The surface this binder covers is mostly one face of a helix, where histidines and an aspartate sit beside oily methionine, leucine and isoleucine side chains, along with parts of the neighboring strands. It belongs to a bacterial toxin of the PemK/MazF family, from a type II toxin-antitoxin system.

Target sequence: MYNEIFWAYVNFTNRSDGKRRPVLVIRQTETNYVVYRITTKYDNKSDWIKNKYLKISDWKQAGLQRLYWIDTIRPYNLPIVSTSLNYIGRLSDHDLHELMLIITKQS

The binder is a 120-residue nanobody, which starts as: QVQLQESGGGLVQPGGSLRLSCAASGFTVRNIIMSWVRQAPGEGREWVSSIMPGDGKTYYADSVKGRFTIARDNVKNTLYLLMDSLKSDDTAVYYCARFDSSGGFVYLSWGQGTQVTVSS

Co-folded model of the target and the binder:
Amino acid sequence: MYNEIFWAYVNFTNRSDGKRRPVLVIRQTETNYVVYRITTKYDNKSDWIKNKYLKISDWKQAGLQRLYWIDTIRPYNLPIVSTSLNYIGRLSDHDLHELMLIITKQS
Amino acid sequence: QVQLQESGGGLVQPGGSLRLSCAASGFTVRNIIMSWVRQAPGEGREWVSSIMPGDGKTYYADSVKGRFTIARDNVKNTLYLLMDSLKSDDTAVYYCARFDSSGGFVYLSWGQGTQVTVSS
Repeated sequence: MYNEIFWAYVNFTNRSDGKRRPVLVIRQTETNYVVYRITTKYDNKSDWIKNKYLKISDWKQAGLQRLYWIDTIRPYNLPIVSTSLNYIGRLSDHDLHELMLIITKQS
Repeated sequence: QVQLQESGGGLVQPGGSLRLSCAASGFTVRNIIMSWVRQAPGEGREWVSSIMPGDGKTYYADSVKGRFTIARDNVKNTLYLLMDSLKSDDTAVYYCARFDSSGGFVYLSWGQGTQVTVSS
């Protein structure tokens, strides 16, 4: 699953009511997918927050329909039993090594 | 138990070359992302280069692209960094590290580091 991007669908009500978001799966536990959230909401963030967002420069190659950012501030747990993952694509080489830059600074 | 031991650092003049080595034990270097990371005095850690498991595709930070080459010897279970055209900005402690991209995008273990100093 490394450098792979998915649509994540979380079903709380047995409805397919369309709360989906792109995510980068970074880990899977016995009960959860652990993900970074992928978002278009960047411009209104503080400079500190912006420094923790990875611009997906090669979004077309990654299978996205527009420019997105990866939010590396904190991971999210998505319950496996209630989460469906649908493959979108994978990060380009450039975006992968930019992600490694951010993760290295946080190490 | 996992161990990483870097060697090959030293003092060189600008424009010089060095080869760093990282002897690994307790795991197979071919089976995980291996990275070189450096840290200059008073600065944070800077990712330098990585080599992917299996087919060995390589990636480089822009600051070193064209000057540094990462390599892996699967028989000796050893990671290398070949550094050419060294600049004063390359002065740092260089670490090899295991990076897990299948379970969390995290560094699992680090070596002790080897000092590279580039000065006239």

Nothing here is measured at the bench: the structures and outcomes are all computed predictions. Residues are numbered sequentially along each chain, without an antibody numbering scheme. Each mutant makes one swap in the baseline, the best design so far, and CDR1, CDR2 and CDR3 are the nanobody's binding loops.

## Mutant 1: leucine at 105

Binder Phe105, in CDR3, rests against target Ile26. If I had to sum up the prediction for phenylalanine 105 to leucine in a word, it'd be neutral. Leucine finds no lasting partner, which suggests the ring's contact is worth little. The starting design remains the baseline.

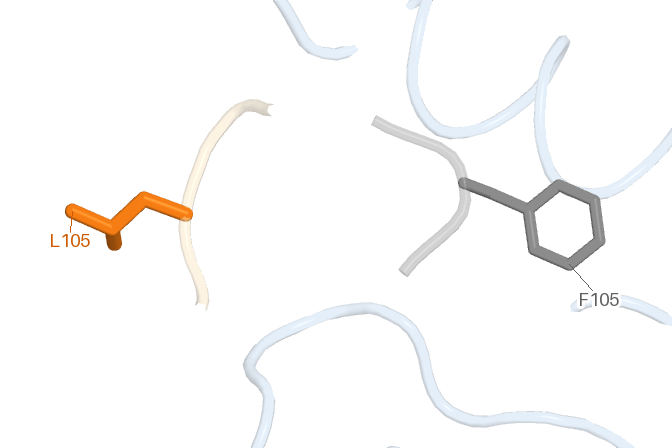
Phenylalanine 105 to leucine, with the old side chain gray and the new one orange; target residues, otherwise blue, are too distant to draw. Throughout, dashed lines are the polar contacts of just the one model drawn; some don't hold up in repeat predictions, and the text doesn't count them.

## Mutant 2: phenylalanine at 107

Binder Tyr107, also in CDR3, has no consistent target contact. Modeling suggests that, with tyrosine 107 to phenylalanine, the binder retains its affinity. The new ring is equally unengaged, so the hydroxyl appears dispensable.

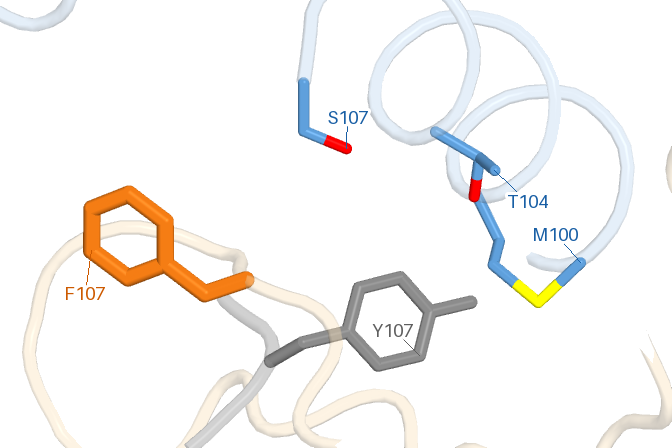
Tyrosine 107 to phenylalanine, with target Met100, Thr104 and Ser107.

## Mutant 3: asparagine at 107

Tyrosine 107 to asparagine replaces that unengaged ring with a small amide. Introducing it leaves predicted affinity unchanged. Asparagine has no regular partner either, though the binder shifts and its Phe105 meets target Arg27. An aromatic ring seems unnecessary here.

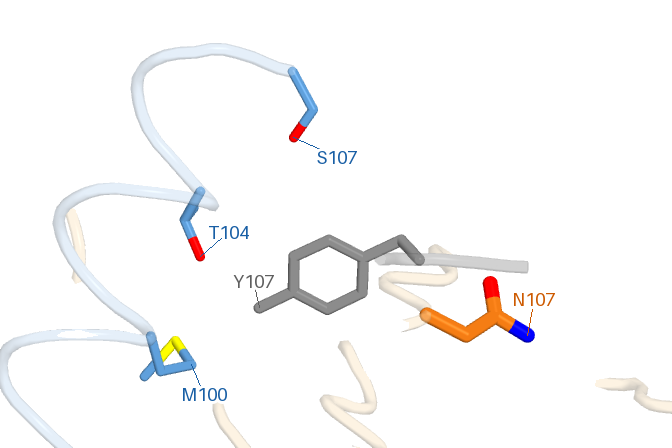
Tyrosine 107 to asparagine, with target Met100, Thr104 and Ser107.

## Mutant 4: tyrosine at 103

Binder Gly103, in CDR3, grazes target Arg27. Glycine 103 to tyrosine versus the baseline: predicted to be equivalent. The ring only brushes target Tyr2, probably burying too little surface to help. The binder also moves, bringing its Asp55 near target Asp93, another negative charge.

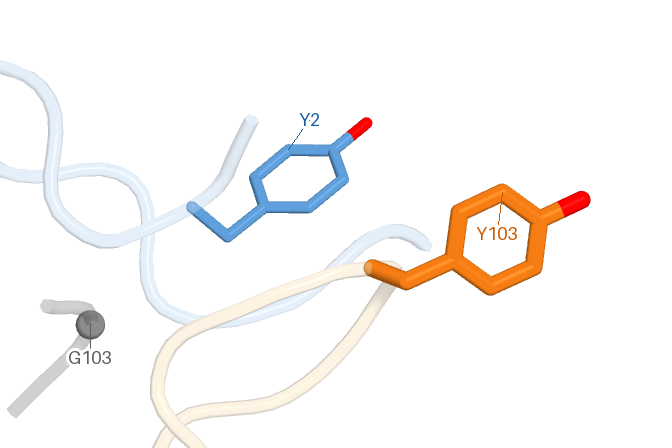
Glycine 103 to tyrosine, with target Tyr2.

## Mutant 5: isoleucine at 105

Phenylalanine 105 to isoleucine trades the ring on target Ile26 for a branched side chain. Relative to the baseline, this mutant is expected to bind about the same. Isoleucine merely skims target Pro75, again suggesting that the Ile26 contact is expendable.

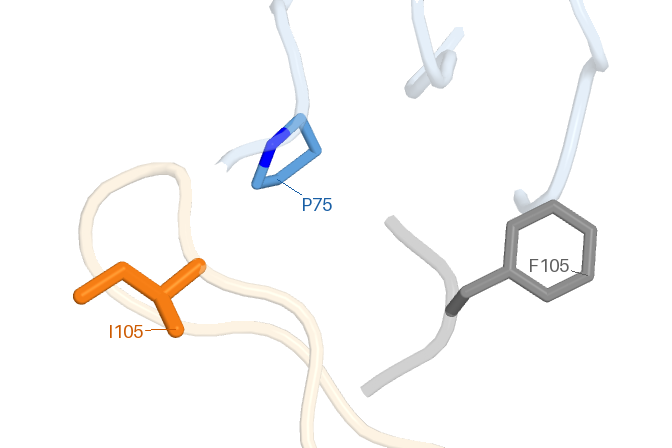
Phenylalanine 105 to isoleucine, with target Pro75.

## Mutant 6: methionine at 103

Glycine 103 to methionine adds a long, flexible side chain where the binder grazes target Arg27. Predicted affinity turns out unchanged. Methionine's contact with that arginine is just as faint, so the extra length apparently buys nothing. Binder Asp55 again approaches target Asp93.

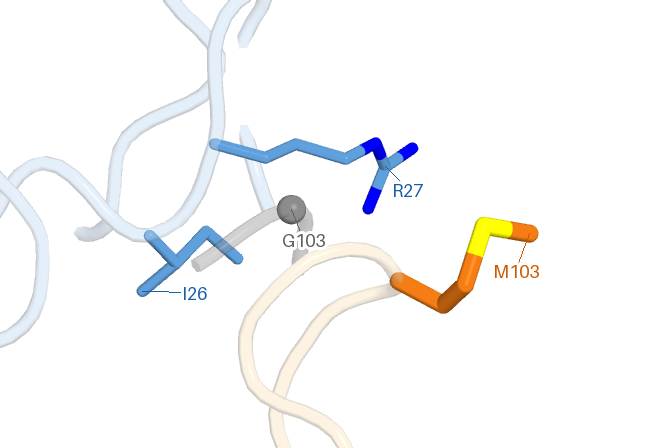
Glycine 103 to methionine, with target Ile26 and Arg27.

## Mutant 7: aspartate at 103

Glycine 103 to aspartate puts a negative charge at the same glancing contact with target Arg27. In a word, the prediction is neutral. Opposite charges can form a salt bridge, but these hardly meet. Binder Phe99 and Val106 settle against target Tyr2 without evident benefit.

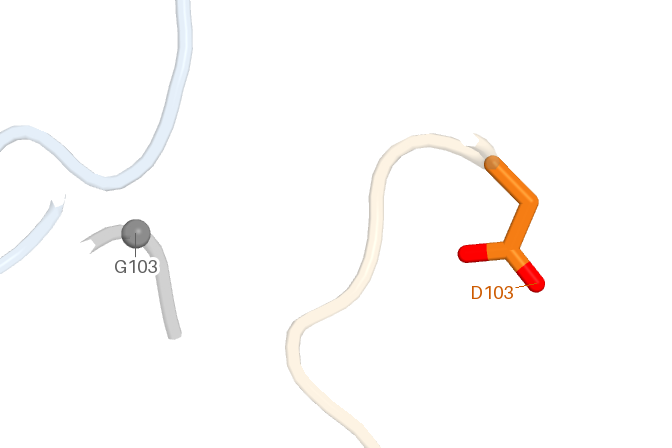
Glycine 103 to aspartate, with no target residue near enough to draw.

## Mutant 8: proline at 105

Phenylalanine 105 to proline removes the ring from target Ile26 and restricts the loop's backbone. Modeling suggests that the binder keeps its affinity. Proline makes no persistent contact, while binder Phe99 picks up target Leu99, so small losses and gains may cancel. The baseline is still the starting design.

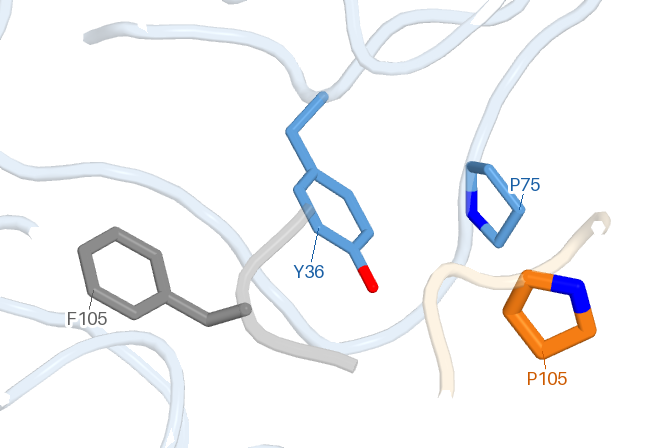
Phenylalanine 105 to proline, with target Tyr36 and Pro75.

## Mutant 9: glutamine at 101

Binder Ser101, in CDR3, lies against target Tyr2. Introducing serine 101 to glutamine increases predicted affinity, and this mutant becomes the baseline.

Glutamine keeps that contact and adds a hydrogen bond to target Asn3, plausibly because its amide reaches farther than serine's hydroxyl. Elsewhere, binder Tyr59 gains a hydrogen bond to the backbone of target His94, and binder Phe99 lets go of target Ile103.

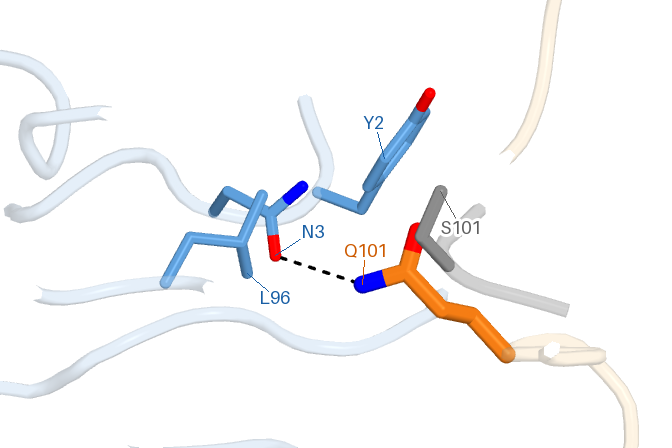
Serine 101 to glutamine, with target Tyr2, Asn3 and Leu96.

## Mutant 10: valine at 59

Binder Tyr59, in CDR2, leans on target His94 and His97 besides making that backbone hydrogen bond. Tyrosine 59 to valine versus the baseline: weaker, as modeled. Valine holds only His97, the binder shifts, and its Met52 leaves target Leu96. Valine is probably too short to span the histidines.

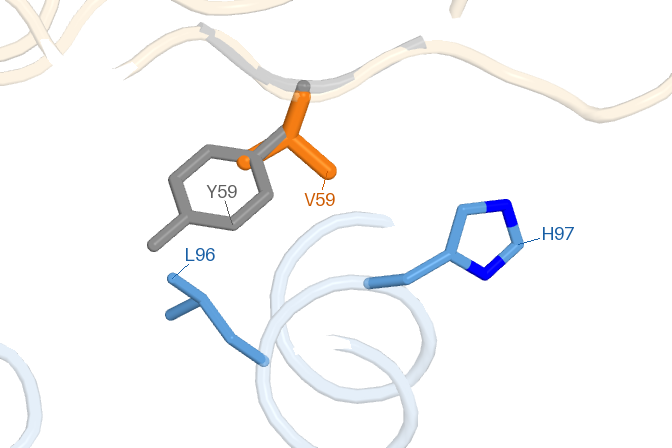
Tyrosine 59 to valine, with target Leu96 and His97.

## Mutant 11: arginine at 107

In the current baseline, binder Tyr107 touches target Met100 and Thr104. Relative to that design, tyrosine 107 to arginine is predicted to bind about the same. Arginine just brushes target Ile103. As the binder repositions, its Phe99 regains that isoleucine and its Gln101 hydrogen-bonds to the backbone of target Ile26, perhaps compensating.

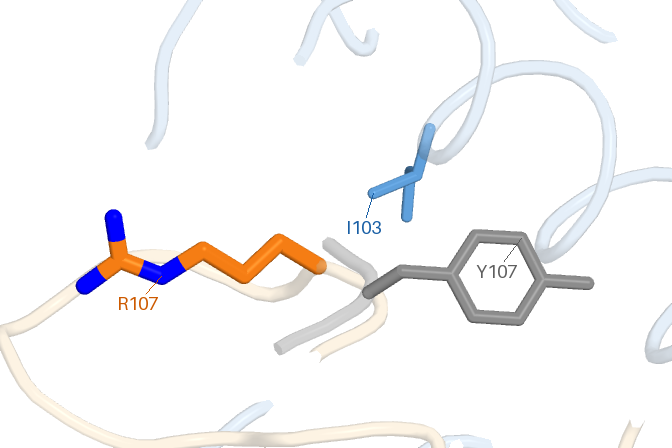
Tyrosine 107 to arginine, with target Ile103.

## Mutant 12: serine at 59

Tyrosine 59 to serine keeps a hydroxyl but removes the ring lying on target His94 and His97. Computed affinity turns out lower. The binder cannot be placed reliably, so its contacts offer no explanation, though losing the ring is a plausible cause.

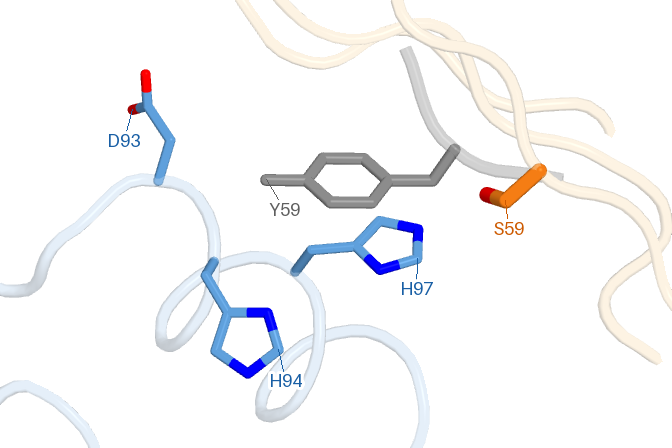
Tyrosine 59 to serine, with target Asp93, His94 and His97.

## Mutant 13: tryptophan at 99

Binder Phe99, in CDR3, presses against target Met100 and Thr104 on the helix. My word for the predicted effect of phenylalanine 99 to tryptophan is worse, and by a wide margin. The modeled complex is too uncertain to read, so it is only a guess that the larger ring fails to fit.

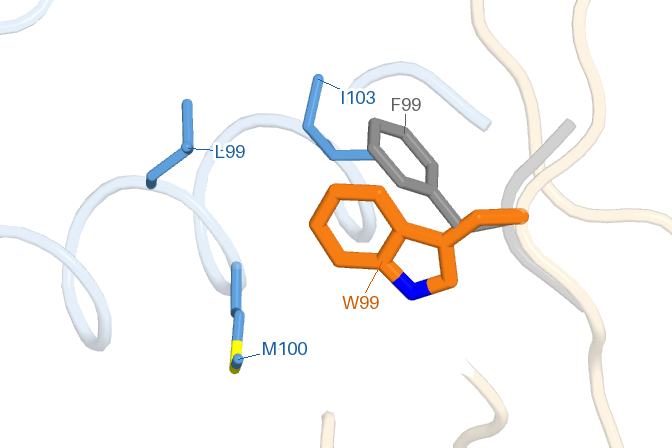
Phenylalanine 99 to tryptophan, with target Leu99, Met100 and Ile103.

## Mutant 14: glutamine at 59

Tyrosine 59 to glutamine puts a flexible amide in place of the ring on target His94 and His97. Modeling suggests that the binder loses affinity.

Glutamine hydrogen-bonds to His97 but gives up His94, and the binder slides. Its Ile33 moves from target Met100 to His97, its Pro53 meets target Asp93, and its Phe99 replaces its Met52 on target Leu96. A polar link seems a poor substitute for a broad ring.

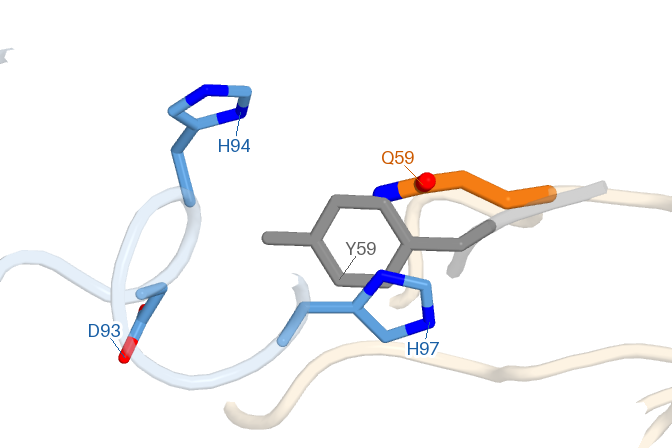
Tyrosine 59 to glutamine, with target Asp93, His94 and His97.

## Mutant 15: phenylalanine at 59

Tyrosine 59 to phenylalanine keeps the ring that touches the target histidines and removes its hydroxyl. Introducing it raises predicted affinity, so Phe59 joins Gln101 in the baseline.

The hydrogen bond to target His94 is gone, but the ring now covers target Asp93, His94 and His97. It may sit more snugly without a hydroxyl to accommodate. Binder Phe99 also recovers target Ile103, while binder Gln101 slips off target Tyr2.

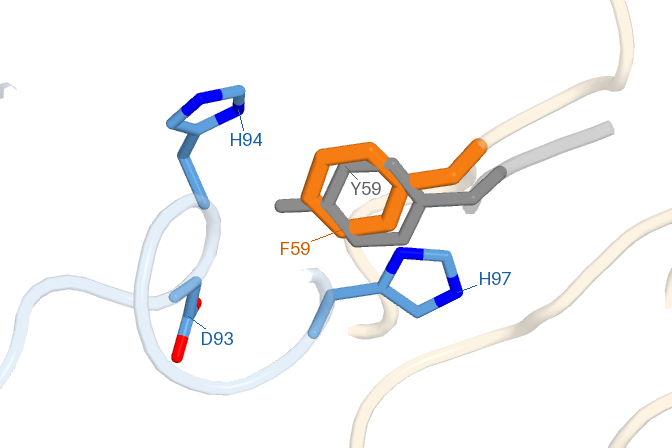
Tyrosine 59 to phenylalanine, with target Asp93, His94 and His97.

## Mutant 16: proline at 105

Binder Phe105 now nestles against target Ile26, Leu96 and Ile103. Phenylalanine 105 to proline versus this baseline: predicted to be stronger, and the swap is carried forward.

Proline itself has no stable contact. Binder Gln101 returns to target Tyr2, and binder Phe59 leaves target Asp93. These contacts don't clearly explain the gain. Proline may steady a useful loop shape, but since the same swap is neutral in mutant 8, any benefit seems to depend on binder Gln101, Phe59 or both.

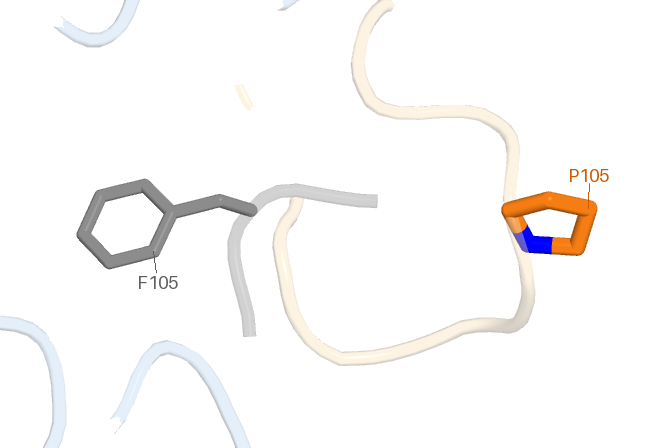
Phenylalanine 105 to proline, with no target residue within drawing distance.

## Mutant 17: tyrosine at 59

Phenylalanine 59 to tyrosine restores the hydroxyl to the ring on target His94 and His97. Relative to the baseline, this mutant is expected to bind far worse. Tyrosine keeps only His97, binder Met52 loses target Leu96, and binder Phe99 loses target Thr104. The hydroxyl makes no hydrogen bond to the target this time, and may disturb the fit while giving nothing back.

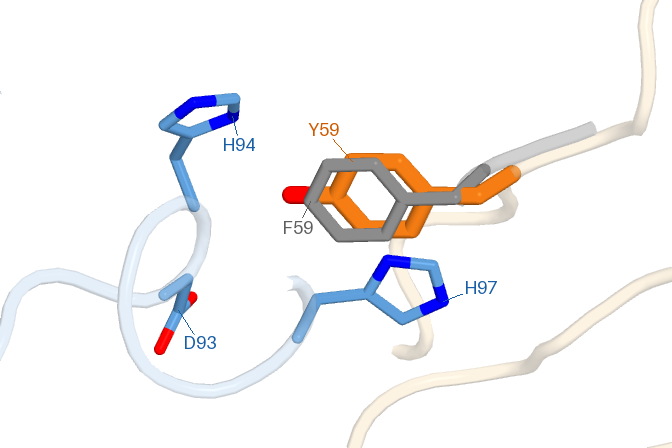
Phenylalanine 59 to tyrosine, with target Asp93, His94 and His97.

## Mutant 18: tryptophan at 99

Binder Phe99 now sits against target Met100, Ile103 and Thr104. Following phenylalanine 99 to tryptophan, predicted affinity turns out far lower.

Tryptophan keeps target Met100 and Ile103, but the binder is displaced. Its Ile33 loses target Leu96 and Met100, and its Ser50 loses a hydrogen bond to target His97. New contacts from binder Trp47 to target Met100 and Thr104 do not make up the difference, nor does a salt bridge from binder Lys57 to target Asp93. Excess bulk would account for both tryptophan results.

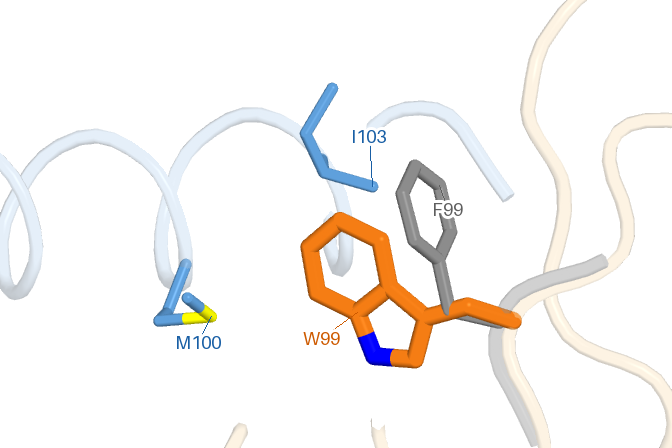
Phenylalanine 99 to tryptophan, with target Met100 and Ile103.

## What this target wants

The best design is mutant 16, combining tyrosine 59 to phenylalanine, serine 101 to glutamine and phenylalanine 105 to proline. It is predicted to bind far better than the start, with moderate confidence in the modeled interface.

Final sequence: QVQLQESGGGLVQPGGSLRLSCAASGFTVRNIIMSWVRQAPGEGREWVSSIMPGDGKTFYADSVKGRFTIARDNVKNTLYLLMDSLKSDDTAVYYCARFDQSGGPVYLSWGQGTQVTVSS

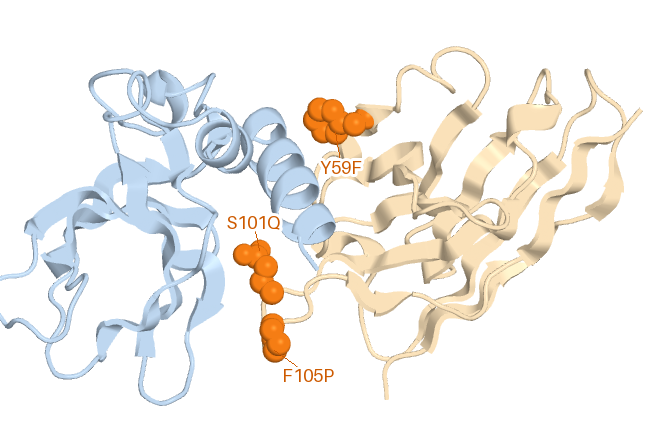
The final complex, with the target pale blue, the binder pale orange and the side chains that differ from the start as orange spheres.

The predictions favor plain aromatic rings along the target helix: binder Phe59 on target His94 and His97, and binder Phe99 on target Met100, Ile103 and Thr104. Binder Ile33, Trp47, Met52 and Leu108 add hydrophobic contact along that helix, while binder Ser50 and the Gly104 backbone hydrogen-bond to target His97 and Arg27, respectively. No swap tests those supporting positions.

Beside the helix, the predictions favor a long polar side chain at binder position 101, where glutamine touches target Tyr2 and hydrogen-bonds to target Asn3 and the Ile26 backbone. Proline is preferred at binder position 105 once the other two swaps are present. Binder positions 103 and 107 tolerate varied chemistry without rewarding it.

What the predictions disfavor is enlarging binder Phe99 to tryptophan, replacing the ring at binder position 59 with a small or flexible side chain, or adding a hydroxyl to that ring. On this helix, a close fit appears to matter more than an extra hydrogen bond or salt bridge.